A tyrosine stands out from the exposed N-terminal strand of this target, a GntR family transcriptional regulator from Streptosporangiaceae. That strand and the helices beside it form the site for a 78-residue minibinder. All structures and binding effects described here are computed predictions, not measurements.

Target sequence: MIVTVYEPAYRRLIRLIRQDIRGGKYPPGSLLPSENRLIQIHEVGRDTVRSALAVLRSTGEVVTIRGVGTKVREAYDRDDEPVTRGCRIIARMPTDEEMHKLGLTPGVPLFVIEKDGQDPVVLPADRTALLVE

Starting binder: SKSDLEILQEIVDVTYDALDDFNRKNRVDGTIVTAEKKGGQITLSVRVRRKDGSTLTLADLPPDVQAEIRREVQRVLQ

Predicted starting complex, target first:
Amino acid sequence: MIVTVYEPAYRRLIRLIRQDIRGGKYPPGSLLPSENRLIQIHEVGRDTVRSALAVLRSTGEVVTIRGVGTKVREAYDRDDEPVTRGCRIIARMPTDEEMHKLGLTPGVPLFVIEKDGQDPVVLPADRTALLVE
Amino acid sequence: SKSDLEILQEIVDVTYDALDDFNRKNRVDGTIVTAEKKGGQITLSVRVRRKDGSTLTLADLPPDVQAEIRREVQRVLQ
Repeated sequence: MIVTVYEPAYRRLIRLIRQDIRGGKYPPGSLLPSENRLIQIHEVGRDTVRSALAVLRSTGEVVTIRGVGTKVREAYDRDDEPVTRGCRIIARMPTDEEMHKLGLTPGVPLFVIEKDGQDPVVLPADRTALLVE
Repeated sequence: SKSDLEILQEIVDVTYDALDDFNRKNRVDGTIVTAEKKGGQITLSVRVRRKDGSTLTLADLPPDVQAEIRREVQRVLQ
């Protein structure tokens, strides 16, 4: 049995930032250090920082807001949405129109709940819990 | 009980944790860690590549880094 792991500098940076988030150094909704500051703190190149942040954005762990910087994504309380036998549940990403209509930042998935004879219910997954009854 | 795969993965994980300060301070471009179980024995190899193109093995690391890795691996195995 053999395990081999290659960790380039950007993967190490992702792991270290995740540790800081989980450890409370960067709480939900708080601002991460700037790219220049991350370069200084971790002694890595700009491309390494940009690669790490791109991954963290793609996983929904952070969000970058123009003119503000990169923030740890908010941790919302979840509203219970009841689902019963016969419901169909789909998870998908919003369209640009849905993001605007629902006031969502990039990277928030949707729950789409379908029942016979009803219009689908569309809910942001970062603040919804599905309660099975 | 933990499988051999879980044990080897845990050894790799603790080895990377022990390398973090060294890798930051030493302009490390990338690291390869290999853990193997063969014939009831576990071996660990480390290759650290610095940006200048040089490569360090486990034996090339500072003694305190080597000792930390050894302690963490022993903890996983006990």

The binder's first strand pairs with the target's through backbone hydrogen bonds, placing binder Ile32 against that tyrosine, Tyr6. The binder's first helix lies over target Met1, Val3 and Val5, then reaches the charged residues Arg15 and Glu43. Every mutation is made in the binder, on the running best, which is initially the starting design.

## Round 1: Lys37

What Lys37 to Met produces is plainly weaker predicted binding. Lys37 sits at one end of the paired strand, its backbone hydrogen-bonded to that of target Met1, and the variant cannot be placed reliably on the target. Methionine could make the same backbone bond, so this contact does not explain the loss.

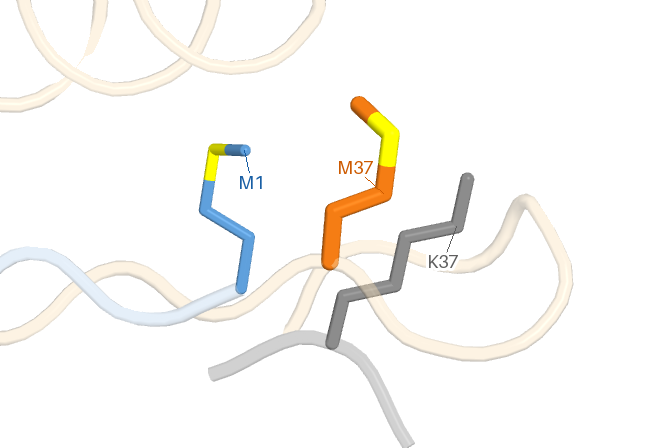
Lys37 to Met near target Met1, with the old side chain gray, the new one orange and the target's residues blue. Here and below, any dashes link polar atoms that lie close in one sampled model; the description keeps to bonds found in a majority of the models.

## Round 2: Gln9 and Asp17

With Gln9 to Glu and Asp17 to Gln, the binder plainly outperforms the running best in predicted binding. Both positions are in the first helix. Gln9 only grazes target Val3 and Val5, whereas Glu9 settles against Val3. Gln17 gives up the aspartate's salt bridge with target Arg15 and merely brushes Arg15 and Gln19. Neither mutation can be credited alone, and both are carried forward.

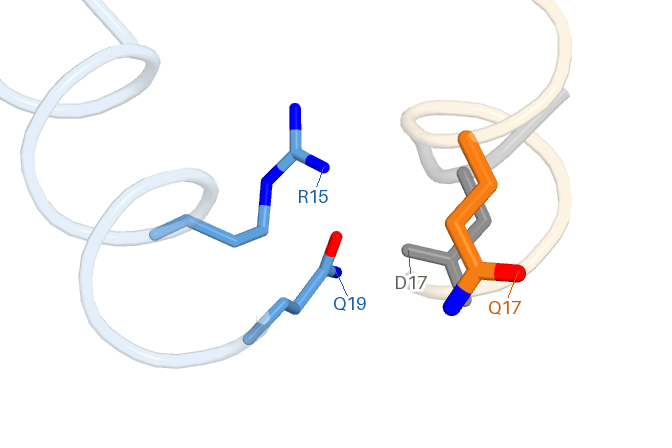
Asp17 to Gln beside target Arg15 and Gln19.

## Round 3: Ile32 and Ala35

Once Ile32 to Val and Ala35 to Tyr are in place, the binder is expected to bind far more loosely. Val32 still meets target Tyr6, and Tyr35 keeps the backbone bond to target Val3, but binder Glu9 loses touch with Val3. The bulky ring may crowd the helix, though the smaller valine could also contribute.

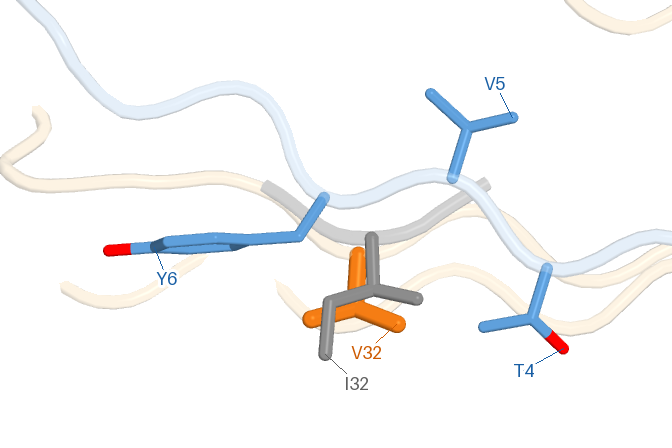
Ile32 to Val beside target Thr4, Val5 and Tyr6.

## Round 4: Ile32

Ile32 to Leu leaves predicted binding about the same. Leucine keeps the contact with target Tyr6 and also reaches Thr4. A differently branched hydrocarbon of equal size apparently covers the aromatic ring just as well, and Ile32 stays.

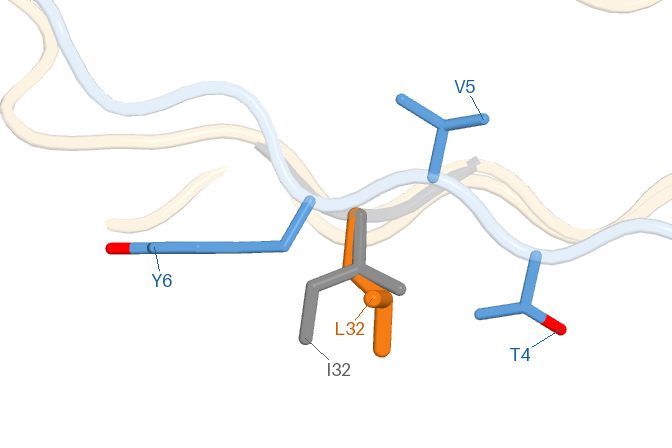
Ile32 to Leu beside target Thr4, Val5 and Tyr6.

## Round 5: Arg24

With Arg24 to Tyr, the modelled binder falls far short of the running best. From the first helix, Arg24 rests against target His42 and Glu43 and forms a salt bridge with the latter. The variant has no trustworthy bound structure, plausibly because a rigid, neutral ring replaces neither the charge nor the flexible reach.

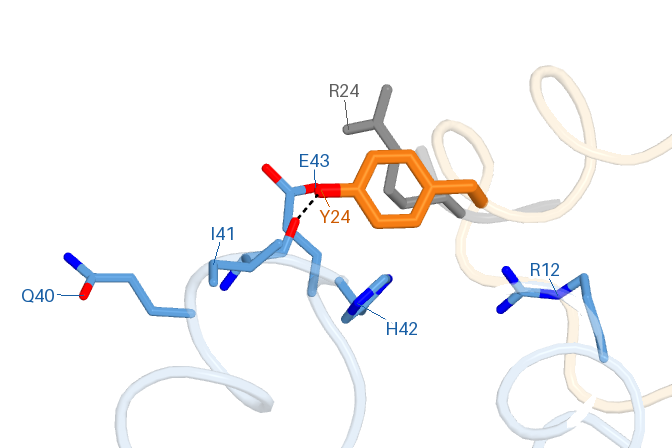
Arg24 to Tyr near target Arg12, His42 and Glu43.

## Round 6: Val12 and Ile32

Once Val12 to Ile and Ile32 to Ala are made, the binder is predicted to hold the target plainly more loosely. Ile12 retains the helix's contacts with target Val3 and Val5, but Ala32 only skims Val5 and Tyr6, and binder Glu9 slips off Val3. Uncovering the tyrosine is a reasonable suspect, although the mutations are not separated.

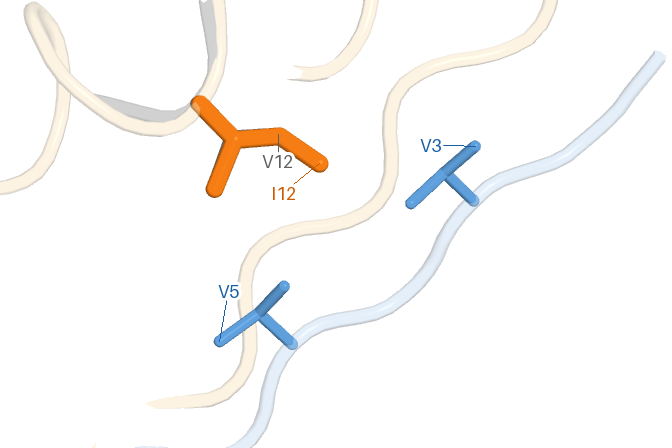
Val12 to Ile beside target Val3 and Val5.

## Round 7: Arg47

What Arg47 to Lys produces is essentially unaltered predicted binding. Neither side chain makes lasting contact with the target from this spot in the second strand, and the positive charge is conserved. Arg47 stays.

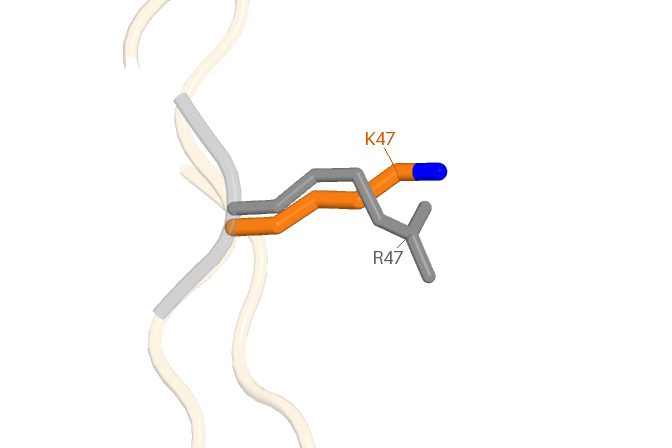
Arg47 to Lys, with no target residue close enough to draw.

## Round 8: Leu5 and Arg24

Leu5 to Pro together with Arg24 to Ala puts predicted binding far below the running best. Pro5 sits against target Met1, which Leu5 only brushes in the running best, but proline can strain a helix. Ala24 loses the salt bridge and scarcely reaches target Arg12, His42 and Glu43. Either mutation could be costly.

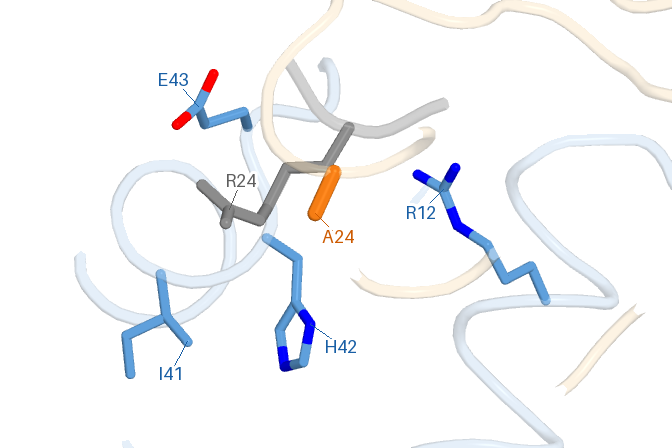
Arg24 to Ala near target Arg12, His42 and Glu43.

## Round 9: Leu8 and Ile32

With Leu8 to Phe and Ile32 to Leu in place, the binder is expected to bind plainly more loosely. Phe8 keeps the leucine's contacts with target Met1 and Val3, and Leu32 again touches Thr4 and Tyr6, but binder Glu9 and Val12 both lose Val3. Since Leu32 alone is neutral, the phenylalanine is the likelier cause, perhaps propping the helix away from the target.

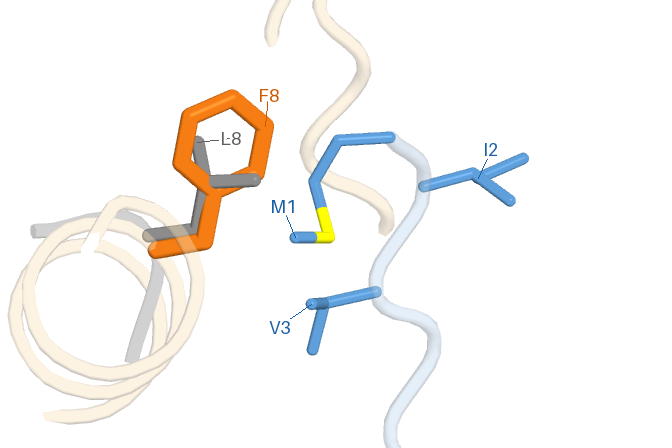
Leu8 to Phe beside target Met1, Ile2 and Val3.

## Round 10: Val12 and Val33

Val12 to Ala with Val33 to His produces far weaker predicted binding. In the running best, Val12 covers target Val3 and Val5, while the backbone of Val33 bonds to Val5. No dependable complex emerges for the variant. Shrinking one nonpolar side chain and making the other larger and polar may spoil the fit around Val5.

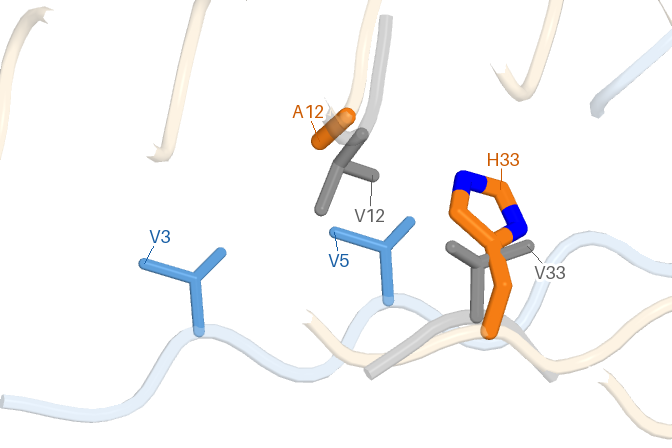
Val33 to His and Val12 to Ala, laid onto the earlier design's pose, near target Val3 and Val5.

## Round 11: Thr34

With Thr34 to Pro, the binder underperforms the running best by a wide predicted margin. Thr34 leans on target Ile2 and hydrogen-bonds to Thr4, whereas the variant's position on the target is uncertain. Proline lacks both the hydroxyl and a backbone NH, and probably distorts the middle of the paired strand.

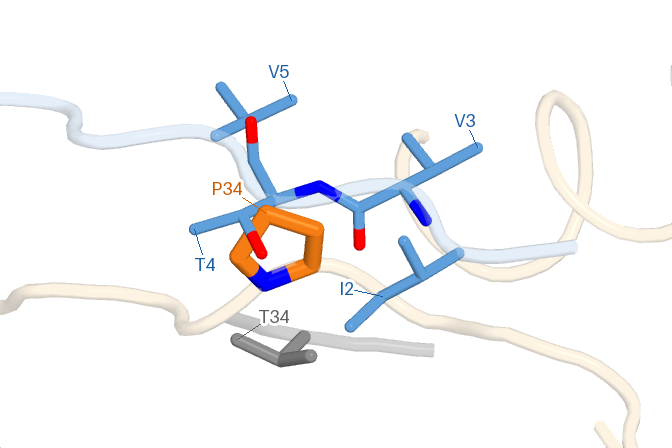
Thr34 to Pro, laid onto the earlier design's pose, beside target Ile2 and Thr4.

## Round 12: Ile32 and Glu36

Once Ile32 to Asn and Glu36 to Asn are introduced, the modelled binder holds the target far more loosely. Asn32 still touches target Tyr6 and Asn36 still touches Ile2, so the contacts alone do not account for it. A short, polar amide may suit these nonpolar surfaces poorly, and asparagine is also a weak strand former.

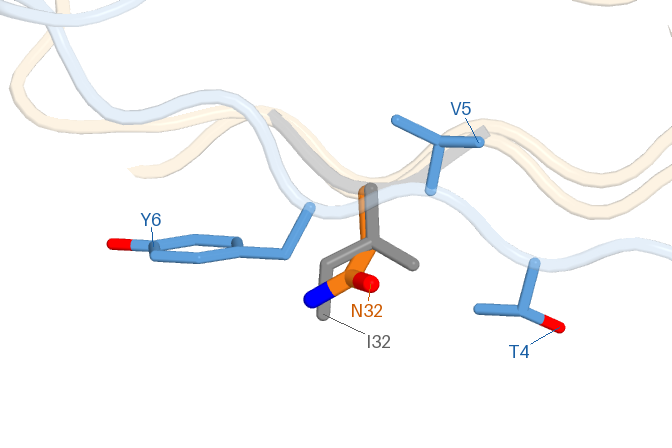
Ile32 to Asn beside target Thr4, Val5 and Tyr6.

## Round 13: Thr34 and Glu36

What Thr34 to Ser and Glu36 to Met produce is little change in predicted binding. Ser34 keeps the hydrogen bond to target Thr4 and now lies against that residue instead of Ile2. Met36 covers Ile2 as the glutamate does, and binder Asp4 gains contact with target Met1. The retained hydroxyl and long side chain seem sufficient, but the pair is not kept.

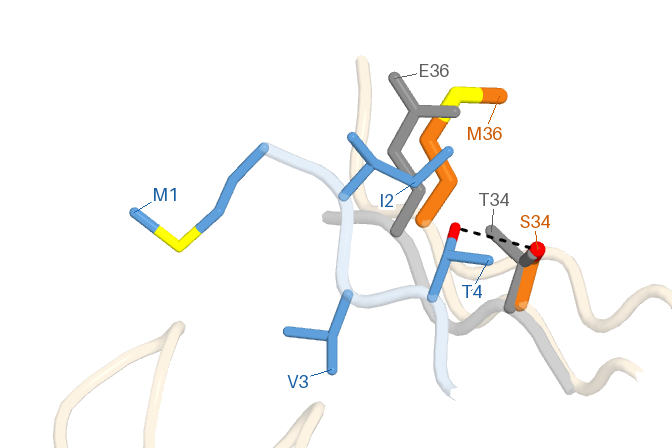
Thr34 to Ser and Glu36 to Met along target Met1 to Thr4.

## Round 14: Arg24

With Arg24 to Ser, the binder plainly trails the running best in predicted binding. Serine only grazes target Arg12, His42 and Glu43, and the salt bridge is gone. This single mutation, read with the tyrosine and alanine variants, suggests that the acidic spot favors a long, positive side chain.

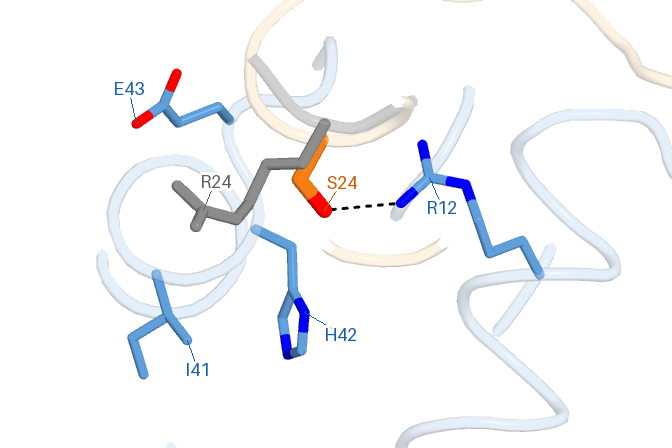
Arg24 to Ser near target Arg12, His42 and Glu43.

## Round 15: Tyr16

Once Tyr16 to Leu is made, the binder is predicted to bind plainly more tightly. From the first helix, Tyr16 touches target Val5 and Glu7 and hydrogen-bonds to their backbone, while leucine keeps only the contact with Glu7. Fewer contacts do not explain a gain. Perhaps the smaller side chain, which favors helices, fits more easily beside the paired strands. The mutation is carried forward.

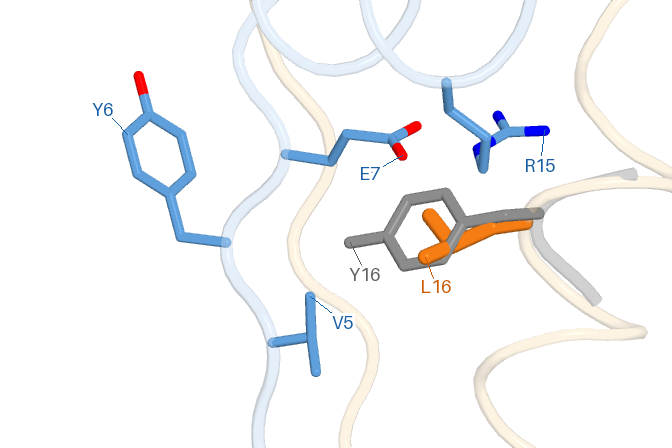
Tyr16 to Leu near target Val5, Glu7 and Arg15.

## Round 16: Ile32

Ile32 to Leu, now alongside binder Leu16, produces much the same predicted binding. Leucine again adds target Thr4 to the Tyr6 contact without evident benefit, so Ile32 remains.

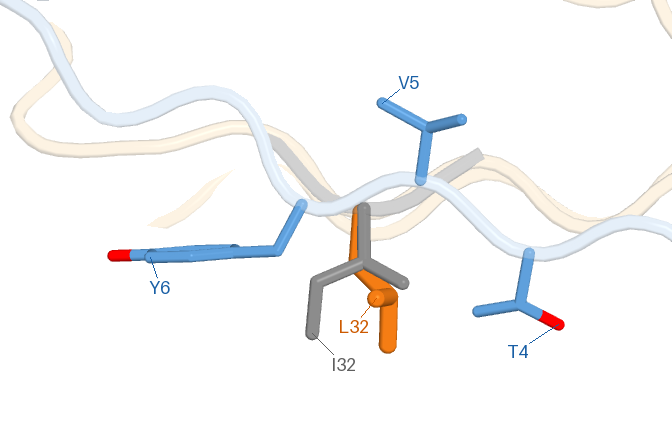
Ile32 to Leu beside target Thr4, Val5 and Tyr6.

## Round 17: Ile32 and Arg47

With Ile32 to Leu and Arg47 to Lys, the modelled binder performs like the running best. Leu32 lies against target Thr4 and Tyr6, and Lys47, like the arginine, has no stable partner on the target. The two individually neutral mutations stay neutral together, and neither is kept.

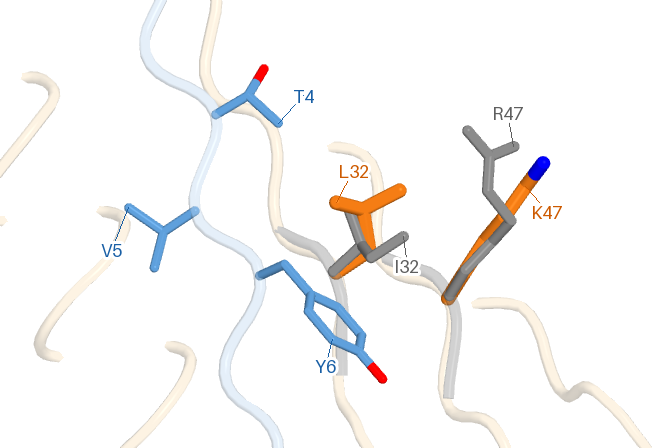
Ile32 to Leu and Arg47 to Lys, with target Thr4, Val5 and Tyr6.

## Round 18: Ser54

Once Ser54 to Thr is in place, the binder is expected to bind about as before. This third-strand position makes no persistent target contact with either residue, so the added methyl presumably has nothing to cover. Ser54 stays.

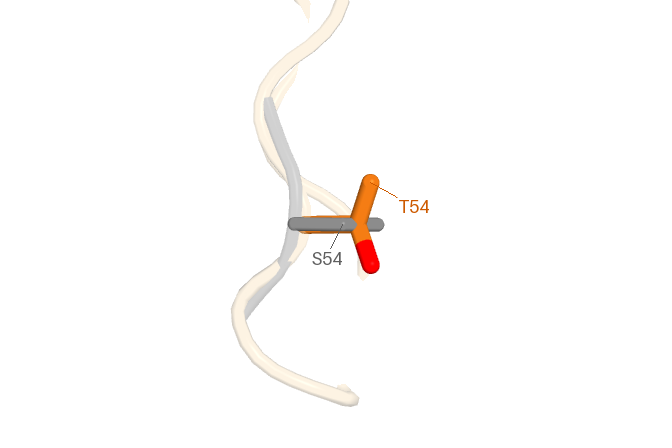
Ser54 to Thr, with no target residue close enough to draw.

## Round 19: Gln17 and Val33

What Gln17 to Glu and Val33 to Ala produce is nearly unaltered predicted binding. Despite its charge, Glu17 only brushes target Arg15 and Gln19, just as glutamine does. Ala33 preserves the backbone bond to target Val5, and binder Leu16 now reaches Val5 too, possibly using the freed space. Neither mutation is kept.

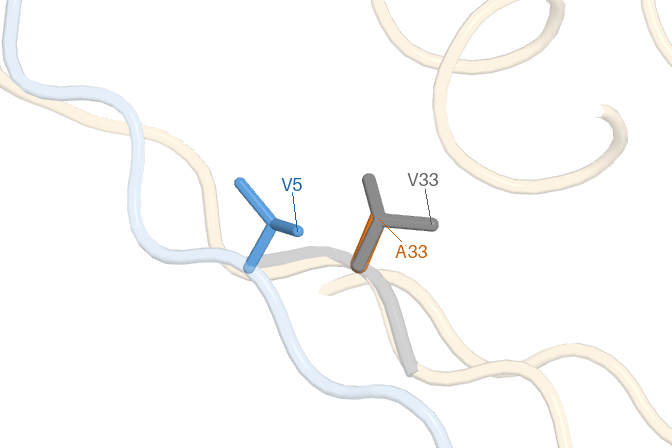
Val33 to Ala beside target Val5.

## The final design

The overall best carries Gln9 to Glu, Asp17 to Gln and Tyr16 to Leu. Its modelled interface is confident, and its predicted binding is far better than the starting design's.

Final binder: SKSDLEILEEIVDVTLQALDDFNRKNRVDGTIVTAEKKGGQITLSVRVRRKDGSTLTLADLPPDVQAEIRREVQRVLQ

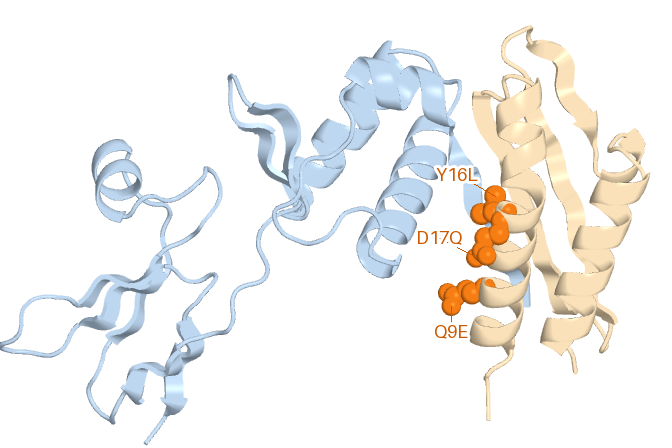
The whole final complex, with the target pale blue, the binder pale orange and the side chains that differ from the start as orange spheres.

## What this target wants

The predictions favor an undistorted binder strand, with positions 29, 31, 33, 35 and 37 bonding to the target's backbone from Ala9 to Met1. Along it, they favor isoleucine or leucine at 32 against target Tyr6, a small hydroxyl side chain at 34 for Thr4, a long side chain at 36 over Ile2, and lysine over methionine at 37.

In the binder's helix, they favor moderately sized nonpolar residues, Leu8 and Val12, over target Met1, Val3 and Val5, and leucine over tyrosine at 16. Glu9 and Gln17 are supported as a pair. Arg24 supplies the reach and charge for target Glu43, while binder Asp20, never varied, retains a salt bridge with target Arg15.

The predictions argue against replacing Arg24, putting proline in the paired strand, or adding an aromatic ring at 8. Less certainly, since these mutations come only in pairs, they disfavor bulky residues at 33 and 35, alanine at 12, and small or polar residues at 32.